A Two-Helix Minibinder Against the CRISPR Protein Cse2 (CasB)

The target is Cse2, also called CasB, a bacterial protein of the type I-E CRISPR system, where it serves as a small subunit of the RNA-guided complex that recognizes foreign DNA. The chain modelled here may be one domain of the full protein. The binder is a 74-residue minibinder whose contacts come mainly from two helices.

Target sequence: MSNTHSPAEICKLWWGTCIAAETGGARQARAELRRAASVTDALGVSATHELNRRLVSAGFDLRKRWDGPDRLALIAVSLSHLTEDLGPSAAQRFGAGDPKALSGLRFNVLIRAKEPRQLMRPLARALRVTKGAANVRRLAADLYWWNDKTRTNWCFDYHGSTDAKPTPEETNA

Starting binder sequence: SEEEEEEEDGGYTRSERIRDYMYEMENFMEGFKELFERFKRNAAAGNESALEEYIRQLIALLEEFINFLKLVLQ

A model of the two together, with the target as the first chain:
């Protein structure tokens, strides 16, 4: 009864209010997160802690998990590079075009990064090719649960042979 | 595509919500399985100094899963 949102939904709502909004606070948060060079830098940003508070309030306390602080930083930094929510996933956006928007070499760096701390910087750079627009909810879900299944799904999305033809990411318009 | 039951106020239908939650729950289950396999390997290898920490991590994931299930019941 008290929890009405999943971790991915919470991240998307936070993104809408704290990152993508046309407010001075959101612009400052984006700038701080985008220039974070490390997990520690990202954890020094107040918007990161607002996300953490929302997750904890819903029963999703990343601080109890092994690499939870790294995941929190990864999510906050990665979402800070998006200002527009679209239907296609980040991996689909990376694989769009001919030649693909993100080179195969750079994509492989992402897929080889098994730990959130290893993924944060390469992913932040890769997200630039999306021009700030990708499926926010799906990216949050994928990063919250970054694992072998997620990386496999990204490979199919990147190469255009995804089994998930309809992406159910319609953000309640 | 067949969601015409509970048309709530122009929002997210129950069926759509369950599909999205299923995606996240499946991701959770994969993460739990990976952690449990690491726990088993460390136990088999006699790495006793790590076992308590693995148990704490398994508990943390189960607590999150319980909260997910409560969400689905709504």
């Amino acid at each position: 009864m008290s929890n009405t949102h999943s971790p991915a939904e919470i991240c998307k709502l936070w993104w809408g209010t704290c990152i993508a909004a046309e407010t001075g606070g959101a612009r400052q948060a984006r700038a701080e997160l985008r220039r974070a060079a490390s997990v520690t830098d990202a954890l020094g940003v107040s918007a990161t802690h607002e996300l953490n508070r929302r997750l904890v309030s819903a029963g999703f306390d990343l601080r109890k998990r092994w690499d939870g602080p790294d995941r929190l930083a990864l999510i906050a930094v990665s979402l800070s590079h998006l200002t527009e929510d679209l239907g296609p996933s980040a991996a689909q956006r990376f694989g769009a075009g001919d030649p693909k928007a993100l080179s195969g070499l750079r994509f492989n760096v992402l897929i080889r990064a098994k730990e959130p701390r290893q993924l944060m910087r390469p992913l932040a750079r890769a997200l630039r090719v999306t021009k700030g627009a990708a499926n926010v909810r799906r990216l949050a879900a994928d990063l919250y649960w970054w694992n072998d299944k997620t990386r496999t799904n990204w490979c199919f999305d990147y190469h255009g042979s995804t089994d998930a033809k309809p992406t159910p990411e319609e953000t309640n318009a | 595509s067949e969601e015409e039951e509970e048309e709530e106020d122009g929002g997210y239908t129950r069926s759509e919500r369950i599909r999205d939650y299923m995606y996240e729950m499946e991701n959770f289950m994969e993460g739990f399985k990976e952690l449990f396999e690491r726990f088993k390997r460390n136990a088999a290898a006699g790495n006793e100094s790590a076992l308590e920490e693995y148990i704490r991590q398994l508990i943390a994931l189960l607590e999150e899963f319980i909260n997910f299930l409560k969400l689905v019941l709504q």

The site on the target has three parts. The first is the N-terminal stretch, from S2 to S6 in a loop and on through P7, A8 and E9 at the start of a helix. The second runs from A58 through the loop residues G59, F60 and D61 to K64, R65 and W66. The third is a helical region that includes R137, R138, A141, D142, Y144, W145, N147, D148, K149, T150 and N153. It is a mixed surface: aromatic side chains (F60, W66, Y144, W145) sit among basic ones (K64, R65, R137, R138, K149), with a few acids between them.

In the starting design, binder helix 1 ran along the helical region and also reached the N-terminal stretch, while binder helix 2 covered the F60 to W66 segment and ended near T4, H5 and S6. The structures, like the effects on binding described below, are a computer's estimates; nothing was tested at the bench, and whether any of these designs binds is unknown.

1. The first mutant carried F28→Y and E30→F, both on binder helix 1, and it ranked higher than the starting design, so it became the template. F28 had packed against the target's W145, and Y28 still did. E30 had rested on the target's N147 and K149, and F30 covered the same pair. Around them, the binder's E24 gained a hydrogen bond to W145 and R38 came to pack on W66, while Y21 lost its contacts with S6 and E9. Tyrosine keeps an aromatic ring for W145 while adding a polar group, which may have suited this mixed surface, but the pair arrived together and neither can be given the credit.

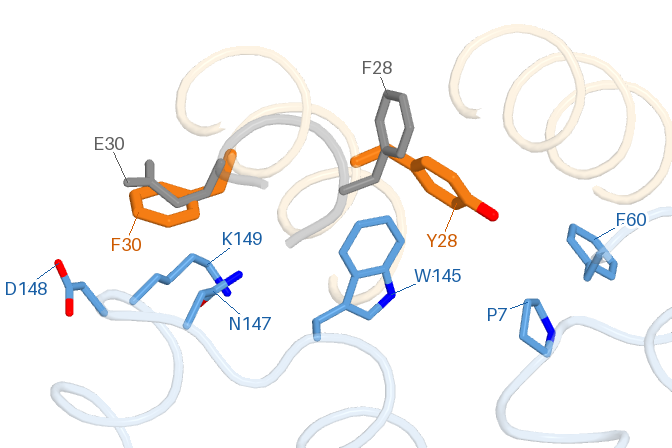
Close-up of E30→F and F28→Y, with the old side chains in gray, the new ones in orange and the target's P7, F60, W145, N147, D148 and K149 in blue. The close-ups each come from a single predicted structure, whose polar contacts are dashed; the text goes by what most predictions agree on, which may be fewer bonds.

2. Next came N27→D with R38→M, both on helix 1. This mutant ranked far lower, and the template stayed as it was. N27 had packed on the target's W145 and hydrogen-bonded to K149; D27 kept the packing and formed a salt bridge with K149 instead. M38 still lay against W66, as R38 had. The binder's E24 also picked up a salt bridge with R137, though Y23 lost its hydrogen bond to D142. On paper the local contacts looked as good as before, so they do not explain the size of the drop, nor do they show which substitution caused it.

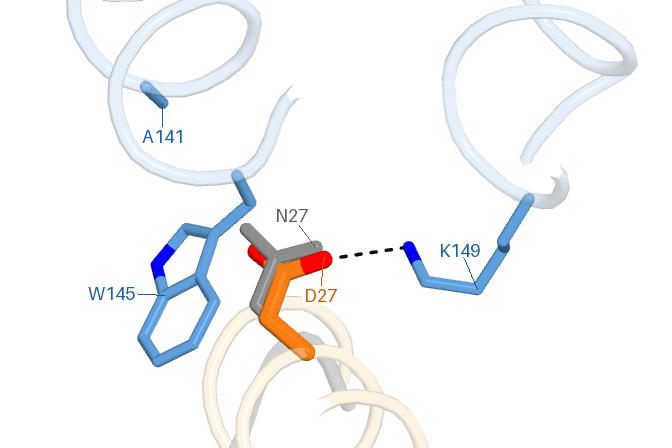
Close-up of N27→D, with the target's A141, W145 and K149.

3. The mutant with F30→L on helix 1 and Q57→T on helix 2 also ranked far lower than the template, which was kept. L30 held on to K149 but no longer touched N147. The change at 57 was greater. Q57's side chain had hydrogen-bonded to the target backbone at K64 and W66 and packed on R65 and W66; T57 was left with only a marginal contact to K64. Threonine is shorter than glutamine, and the loss of those hydrogen bonds probably contributed, although the simultaneous change at 30 leaves the blame shared.

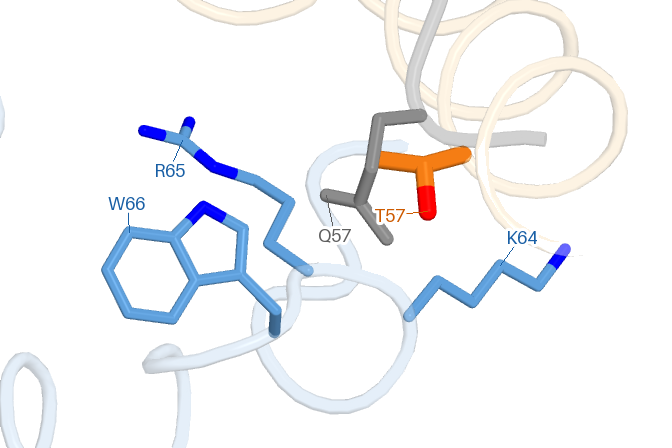
Close-up of Q57→T, with the target's K64, R65 and W66.

4. N27→M on helix 1 and A60→V on helix 2 were combined in a mutant that ranked higher and became the new template. N27 had packed on the target's W145 and hydrogen-bonded to K149; M27 gave up the hydrogen bond but packed on both residues. A60 had made only slight contact with K64, whereas V60 packed against it properly. Nearby, the binder's E26 formed a salt bridge with K149, and E63 lost the one it had made with K64. Both new side chains are larger and more nonpolar than an asparagine or an alanine, so extra nonpolar contact is a reasonable explanation, though the two gains were not separated.

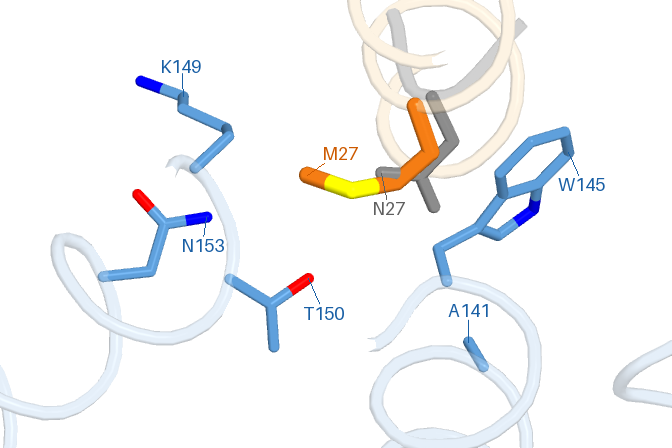
Close-up of N27→M, with the target's A141, W145, K149, T150 and N153.

5. V60→F, tried alone on helix 2, ranked lower, and the template was retained. The phenylalanine packed on the target's K64, just as the valine had, so its own contact was not lost. The changes lay elsewhere: the binder's E26 no longer packed on K149, E34 came away from N147, and R38 lost a salt bridge with the target's D67. The likeliest inference is one of size, with phenylalanine being too bulky for this spot.

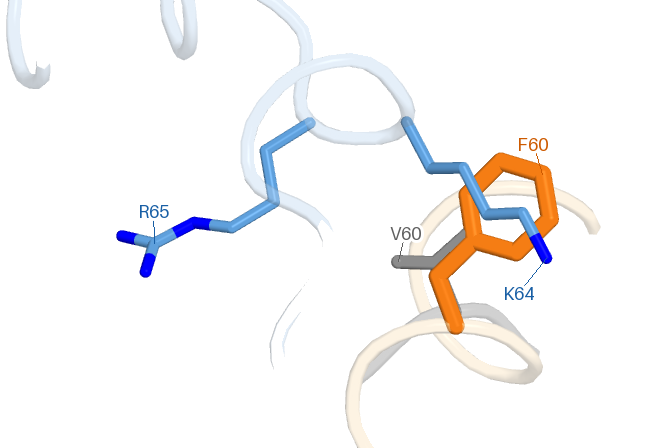
Close-up of V60→F, with the target's K64 and R65.

6. With E2→D in the N-terminal loop and E26→H on helix 1, the mutant ranked level with the template, which did not change. Residue 2 had no lasting contact with the target before or after. E26, by contrast, had packed on K149 and formed a salt bridge with it, and H26 did neither. Histidine lacks glutamate's negative charge, so losing the bridge is expected; that the rank held suggests this bridge added little to the predicted binding.

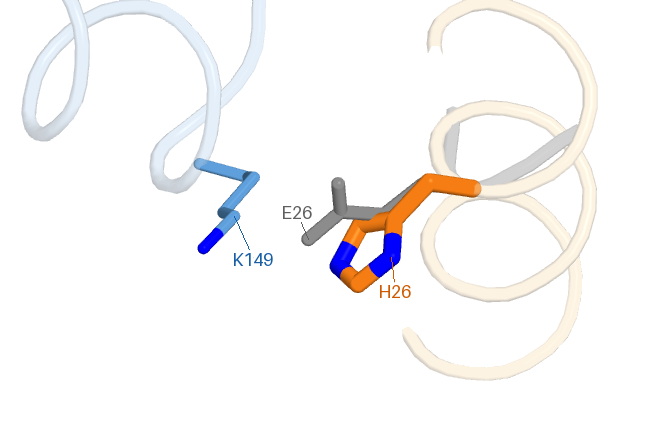
Close-up of E26→H, with the target's K149.

7. E2→R in the loop and L71→Y near the end of helix 2 again left the rank about where it was, and the template stood. R2 made no steady contact, like the residue it replaced. L71 had packed on the target's T4, H5 and S6, but Y71 packed on H5 alone, and the binder's Q74 lost its hydrogen bond to the backbone of N3. Aromatic packing on H5 may have made up for the narrower footprint, but the contacts alone cannot settle that.

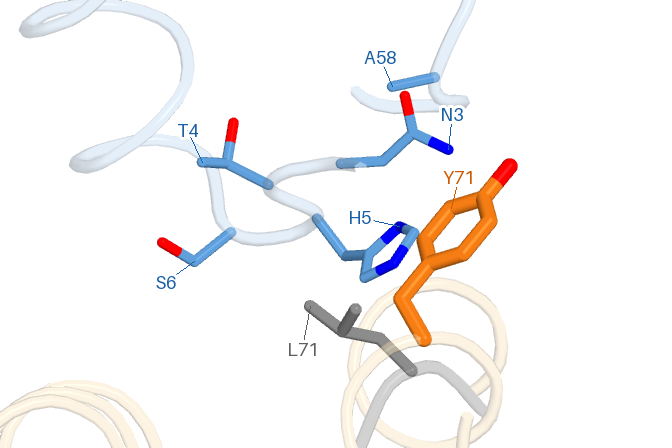
Close-up of L71→Y, with the target's N3, T4, H5, S6 and A58.

8. Y12→F, a single substitution in the loop before helix 1, was neutral as well, and the template was unchanged. Y12 had only grazed the target's E9 and R137. F12 packed on those two and also on H5, K12 and L13 of the target, while the binder's R38 lost its salt bridge with D67. The wider contact did not raise the rank, and the contacts give no clear reason why.

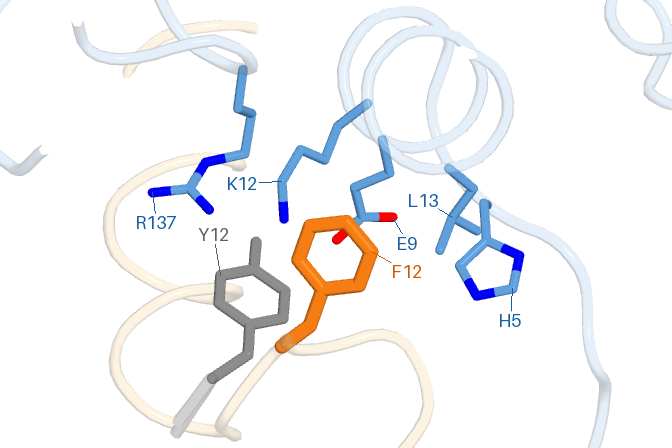
Close-up of Y12→F, with the target's H5, E9, K12, L13 and R137.

9. In the mutant with N42→T at the end of helix 1 and F68→M on helix 2, the rank was essentially that of the template, which was kept. N42 had made only a slight contact with the target's W66, and T42 made none. F68 and M68 both packed on S6 and F60. Several neighbors shifted: the binder's E53 gained a hydrogen bond to W66, while E26 lost its contacts with K149. Methionine is nonpolar and of useful length, which may be why it could stand in for phenylalanine here.

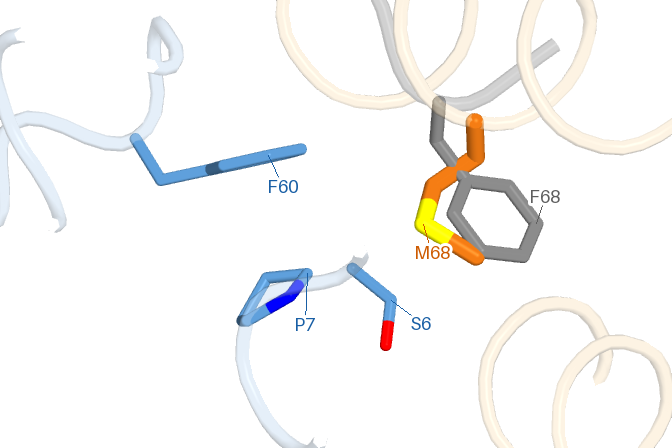
Close-up of F68→M, with the target's S6, P7 and F60.

10. M27→N and F30→E, which put the starting residues back at two helix 1 positions, ranked lower together, so the template remained. N27 still packed on the target's W145 but dropped K149, which M27 had also covered. E30 stayed on K149, as F30 had. The binder's E24 exchanged its hydrogen bond to S6 for one to W145, and Q74 lost its bond to the backbone of N3. The smaller nonpolar contact at 27 is a plausible cause, but this mutant does not isolate it from the change at 30.

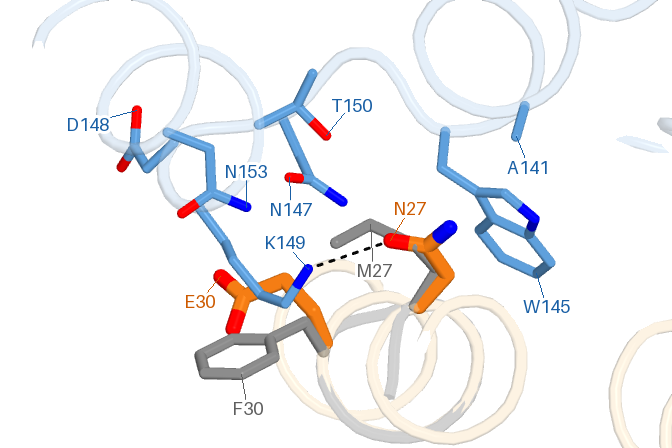
Close-up of M27→N and F30→E, with the target's A141, W145, N147, D148, K149, T150 and N153.

11. The mutant pairing E2→Y in the loop with E64→Y on helix 2 ranked far lower, and the template was not replaced. Y2 found no steady contact. E64 had packed on the target's F60, formed a salt bridge with R65 and hydrogen-bonded to Y144. Y64 packed on G59, F60 and R65 and hydrogen-bonded to the backbone of D61, yet it lost both the salt bridge and the bond to Y144. Tyrosine carries no negative charge to pair with R65, which probably mattered more than the added packing.

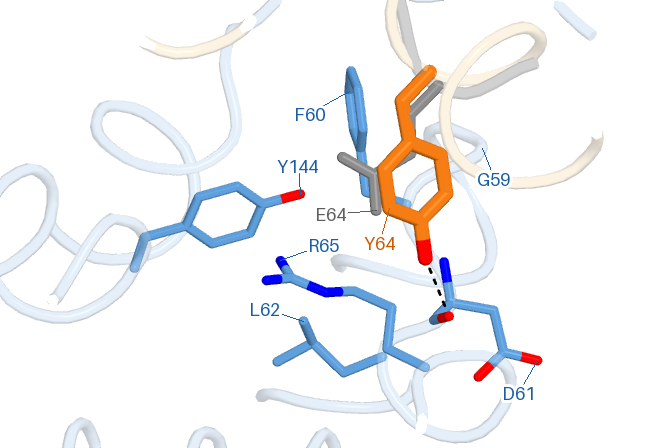
Close-up of E64→Y, with the target's G59, F60, D61, L62, R65 and Y144.

12. E34→A on helix 1 and Q57→E on helix 2 gave a mutant that ranked lower, leaving the template in place. E34 had packed on the target's N147, and A34 touched nothing steadily. E57 kept its packing on W66 but lost R65 and both hydrogen bonds to the backbone of K64 and W66. The binder's M27 also came off K149, and L35 came off W66. The lost backbone hydrogen bonds may explain part of the fall, but the two substitutions were not tested apart.

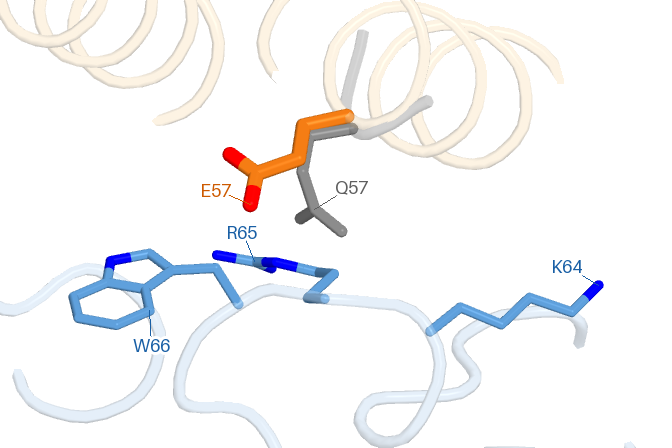
Close-up of Q57→E, with the target's K64, R65 and W66.

13. E24→D, alone on helix 1, made no real difference to the rank, and the template carried on. E24 had hydrogen-bonded to the target's S6. D24 kept that bond and added a salt bridge with R137. Aspartate has the same charge as glutamate on a shorter side chain, so a similar result is unsurprising; the extra bridge brought no visible gain.

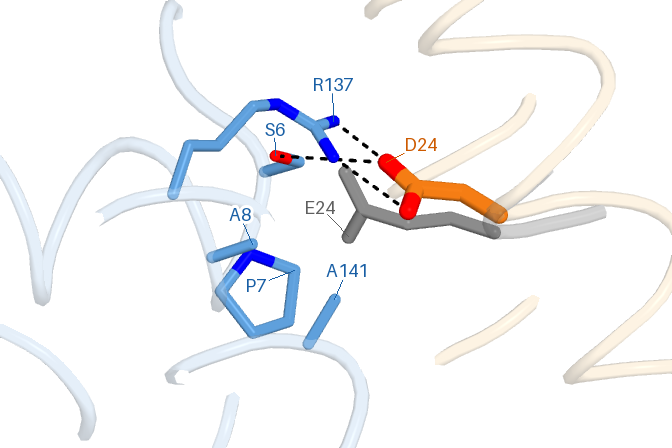
Close-up of E24→D, with the target's S6, P7, A8, R137 and A141.

14. Two larger aromatic changes, E34→F on helix 1 and F68→W on helix 2, produced a mutant that ranked far lower, and the template held. The binder also settled differently on the target. F34 made no steady contact where E34 had packed on N147, and W68 kept F60 but lost S6. The binder's Y23 came away from R138, and E24 traded S6 for W145. Tryptophan's bulk may have forced the shift, but F34 could equally have played a part.

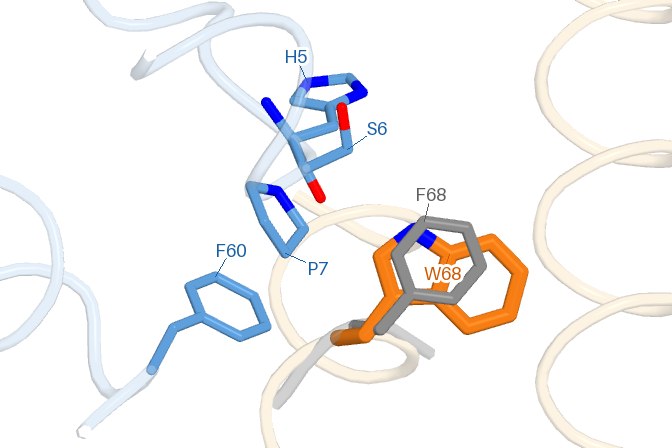
Close-up of F68→W, with the target's H5, S6, P7 and F60.

15. L71→V, a single substitution near the end of helix 2, ranked higher and became the template. L71 had packed on the target's T4, H5 and S6; V71 packed on N3, T4 and H5. The binder's Q74 now packed on T4 and E24 on A8, although E26 lost its salt bridge with K149 and R38 lost the one with D67. The smaller nonpolar side chain seems to have suited the N-terminal stretch better.

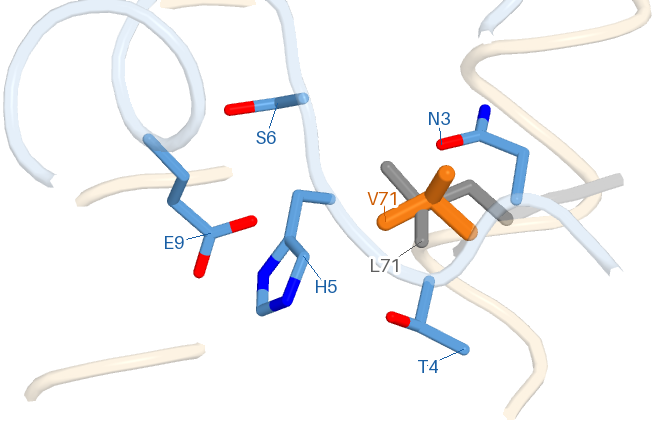
Close-up of L71→V, with the target's N3, T4, H5, S6 and E9.

16. E24→Q on helix 1 ranked about the same, so the template did not change. E24 had hydrogen-bonded to S6 and to the backbone of A8, packed on A8 and formed a salt bridge with R137. Q24 kept both hydrogen bonds and lost the rest. Glutamine is polar but uncharged, so the bridge had to go, and its loss appeared to cost little in the prediction.

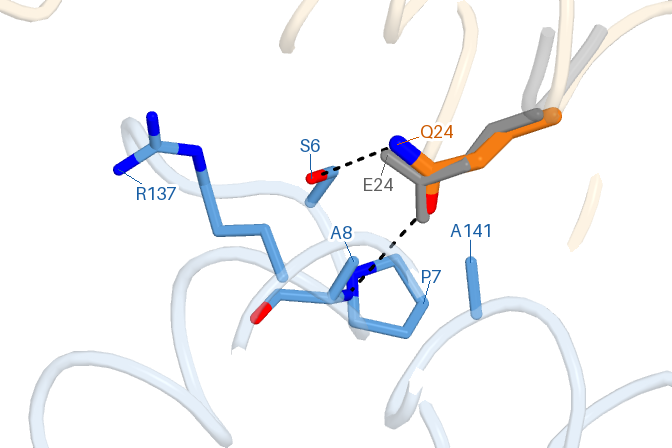
Close-up of E24→Q, with the target's S6, P7, A8, R137 and A141.

17. E64→L, made alone on helix 2, ranked far lower than the template, which was kept. L64 still packed on the target's F60 and R65, but the salt bridge with R65 and the hydrogen bond to Y144 were gone. The binder's E24 also lost its contacts with A8. Leucine can offer neither charge nor polarity, and the likely inference is that nonpolar packing cannot replace them here.

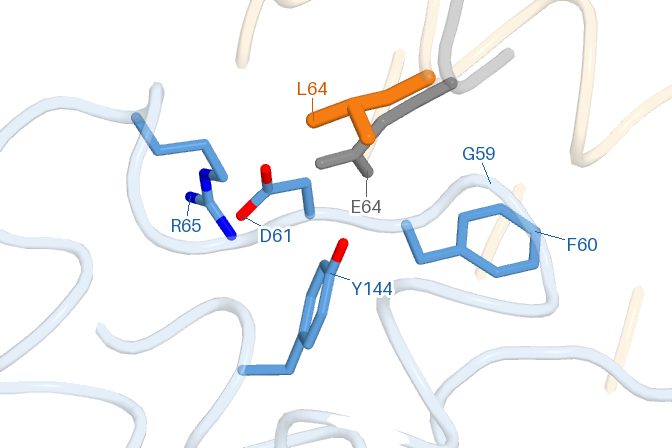
Close-up of E64→L, with the target's G59, F60, D61, R65 and Y144.

18. M25→F and F30→E, both on helix 1, left the rank much as it was, and the template stood. Residue 25 had no steady contact with the target in either form. F30 had packed on N147 and K149, while E30 kept only K149. A negative charge close to K149 may offset the lost nonpolar contact, but M25→F changed at the same time, so the effect of position 30 is not isolated.

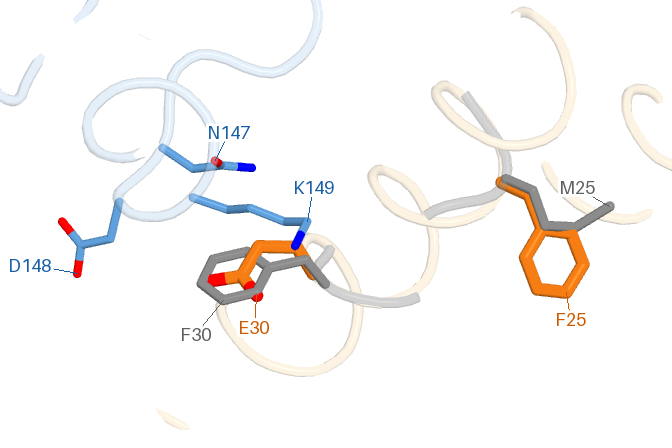
Close-up of F30→E and M25→F, with the target's N147, D148 and K149.

The best design overall was therefore the template set by L71→V. It differed from the starting design by N27→M, F28→Y, E30→F, A60→V and L71→V, and it ranked far higher in the predictions.

Final binder sequence: SEEEEEEEDGGYTRSERIRDYMYEMEMYMFGFKELFERFKRNAAAGNESALEEYIRQLIVLLEEFINFLKVVLQ

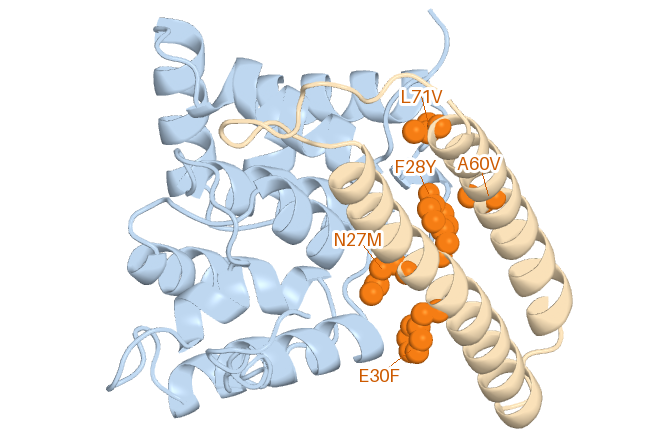
The whole final complex, with the target in pale blue, the binder in pale orange and the side chains that differ from the start shown as orange spheres.

What this target wants from a binder, as far as the predictions go, is nonpolar packing of the right size with a few well-placed polar groups. The clearest requirement is at binder position 64, which faces the target's F60, R65 and Y144. The predictions favored glutamate there: leucine alone fell far, and tyrosine, tested beside a change at a residue without contacts, did too. Glutamine at 57 also looks worth keeping for its hydrogen bonds to the backbone of K64 and W66, since threonine and glutamate both lost them and ranked lower, though each had a partner substitution.

Size matters at two positions on helix 2. Position 60, against K64, favored valine; phenylalanine on its own was worse, and the gain over alanine came alongside N27→M. Position 71, beside T4 and H5, favored valine over leucine, while tyrosine merely held level in a double mutant. At 68, on F60, phenylalanine and methionine ranked alike, and tryptophan appeared only in a mutant that fell far, together with E34→F.

On helix 1, methionine at 27 is favored for covering W145 and K149, and both asparagine and aspartate looked poorer, always in company. An aromatic residue at 28 suits W145, but whether tyrosine improves on phenylalanine was never isolated. Position 30 remains open, because phenylalanine and glutamate gave different answers in different pairings. Position 24 needs a polar side chain that can reach S6, and glutamate, aspartate and glutamine all served.

The main things to avoid are removing the negative charge opposite R65, giving up the hydrogen bonds to the K64 and W66 backbone, and crowding K64 with a large ring. A new salt bridge or a wider contact is not enough by itself to expect stronger binding: several mutants gained one or the other and ranked no higher.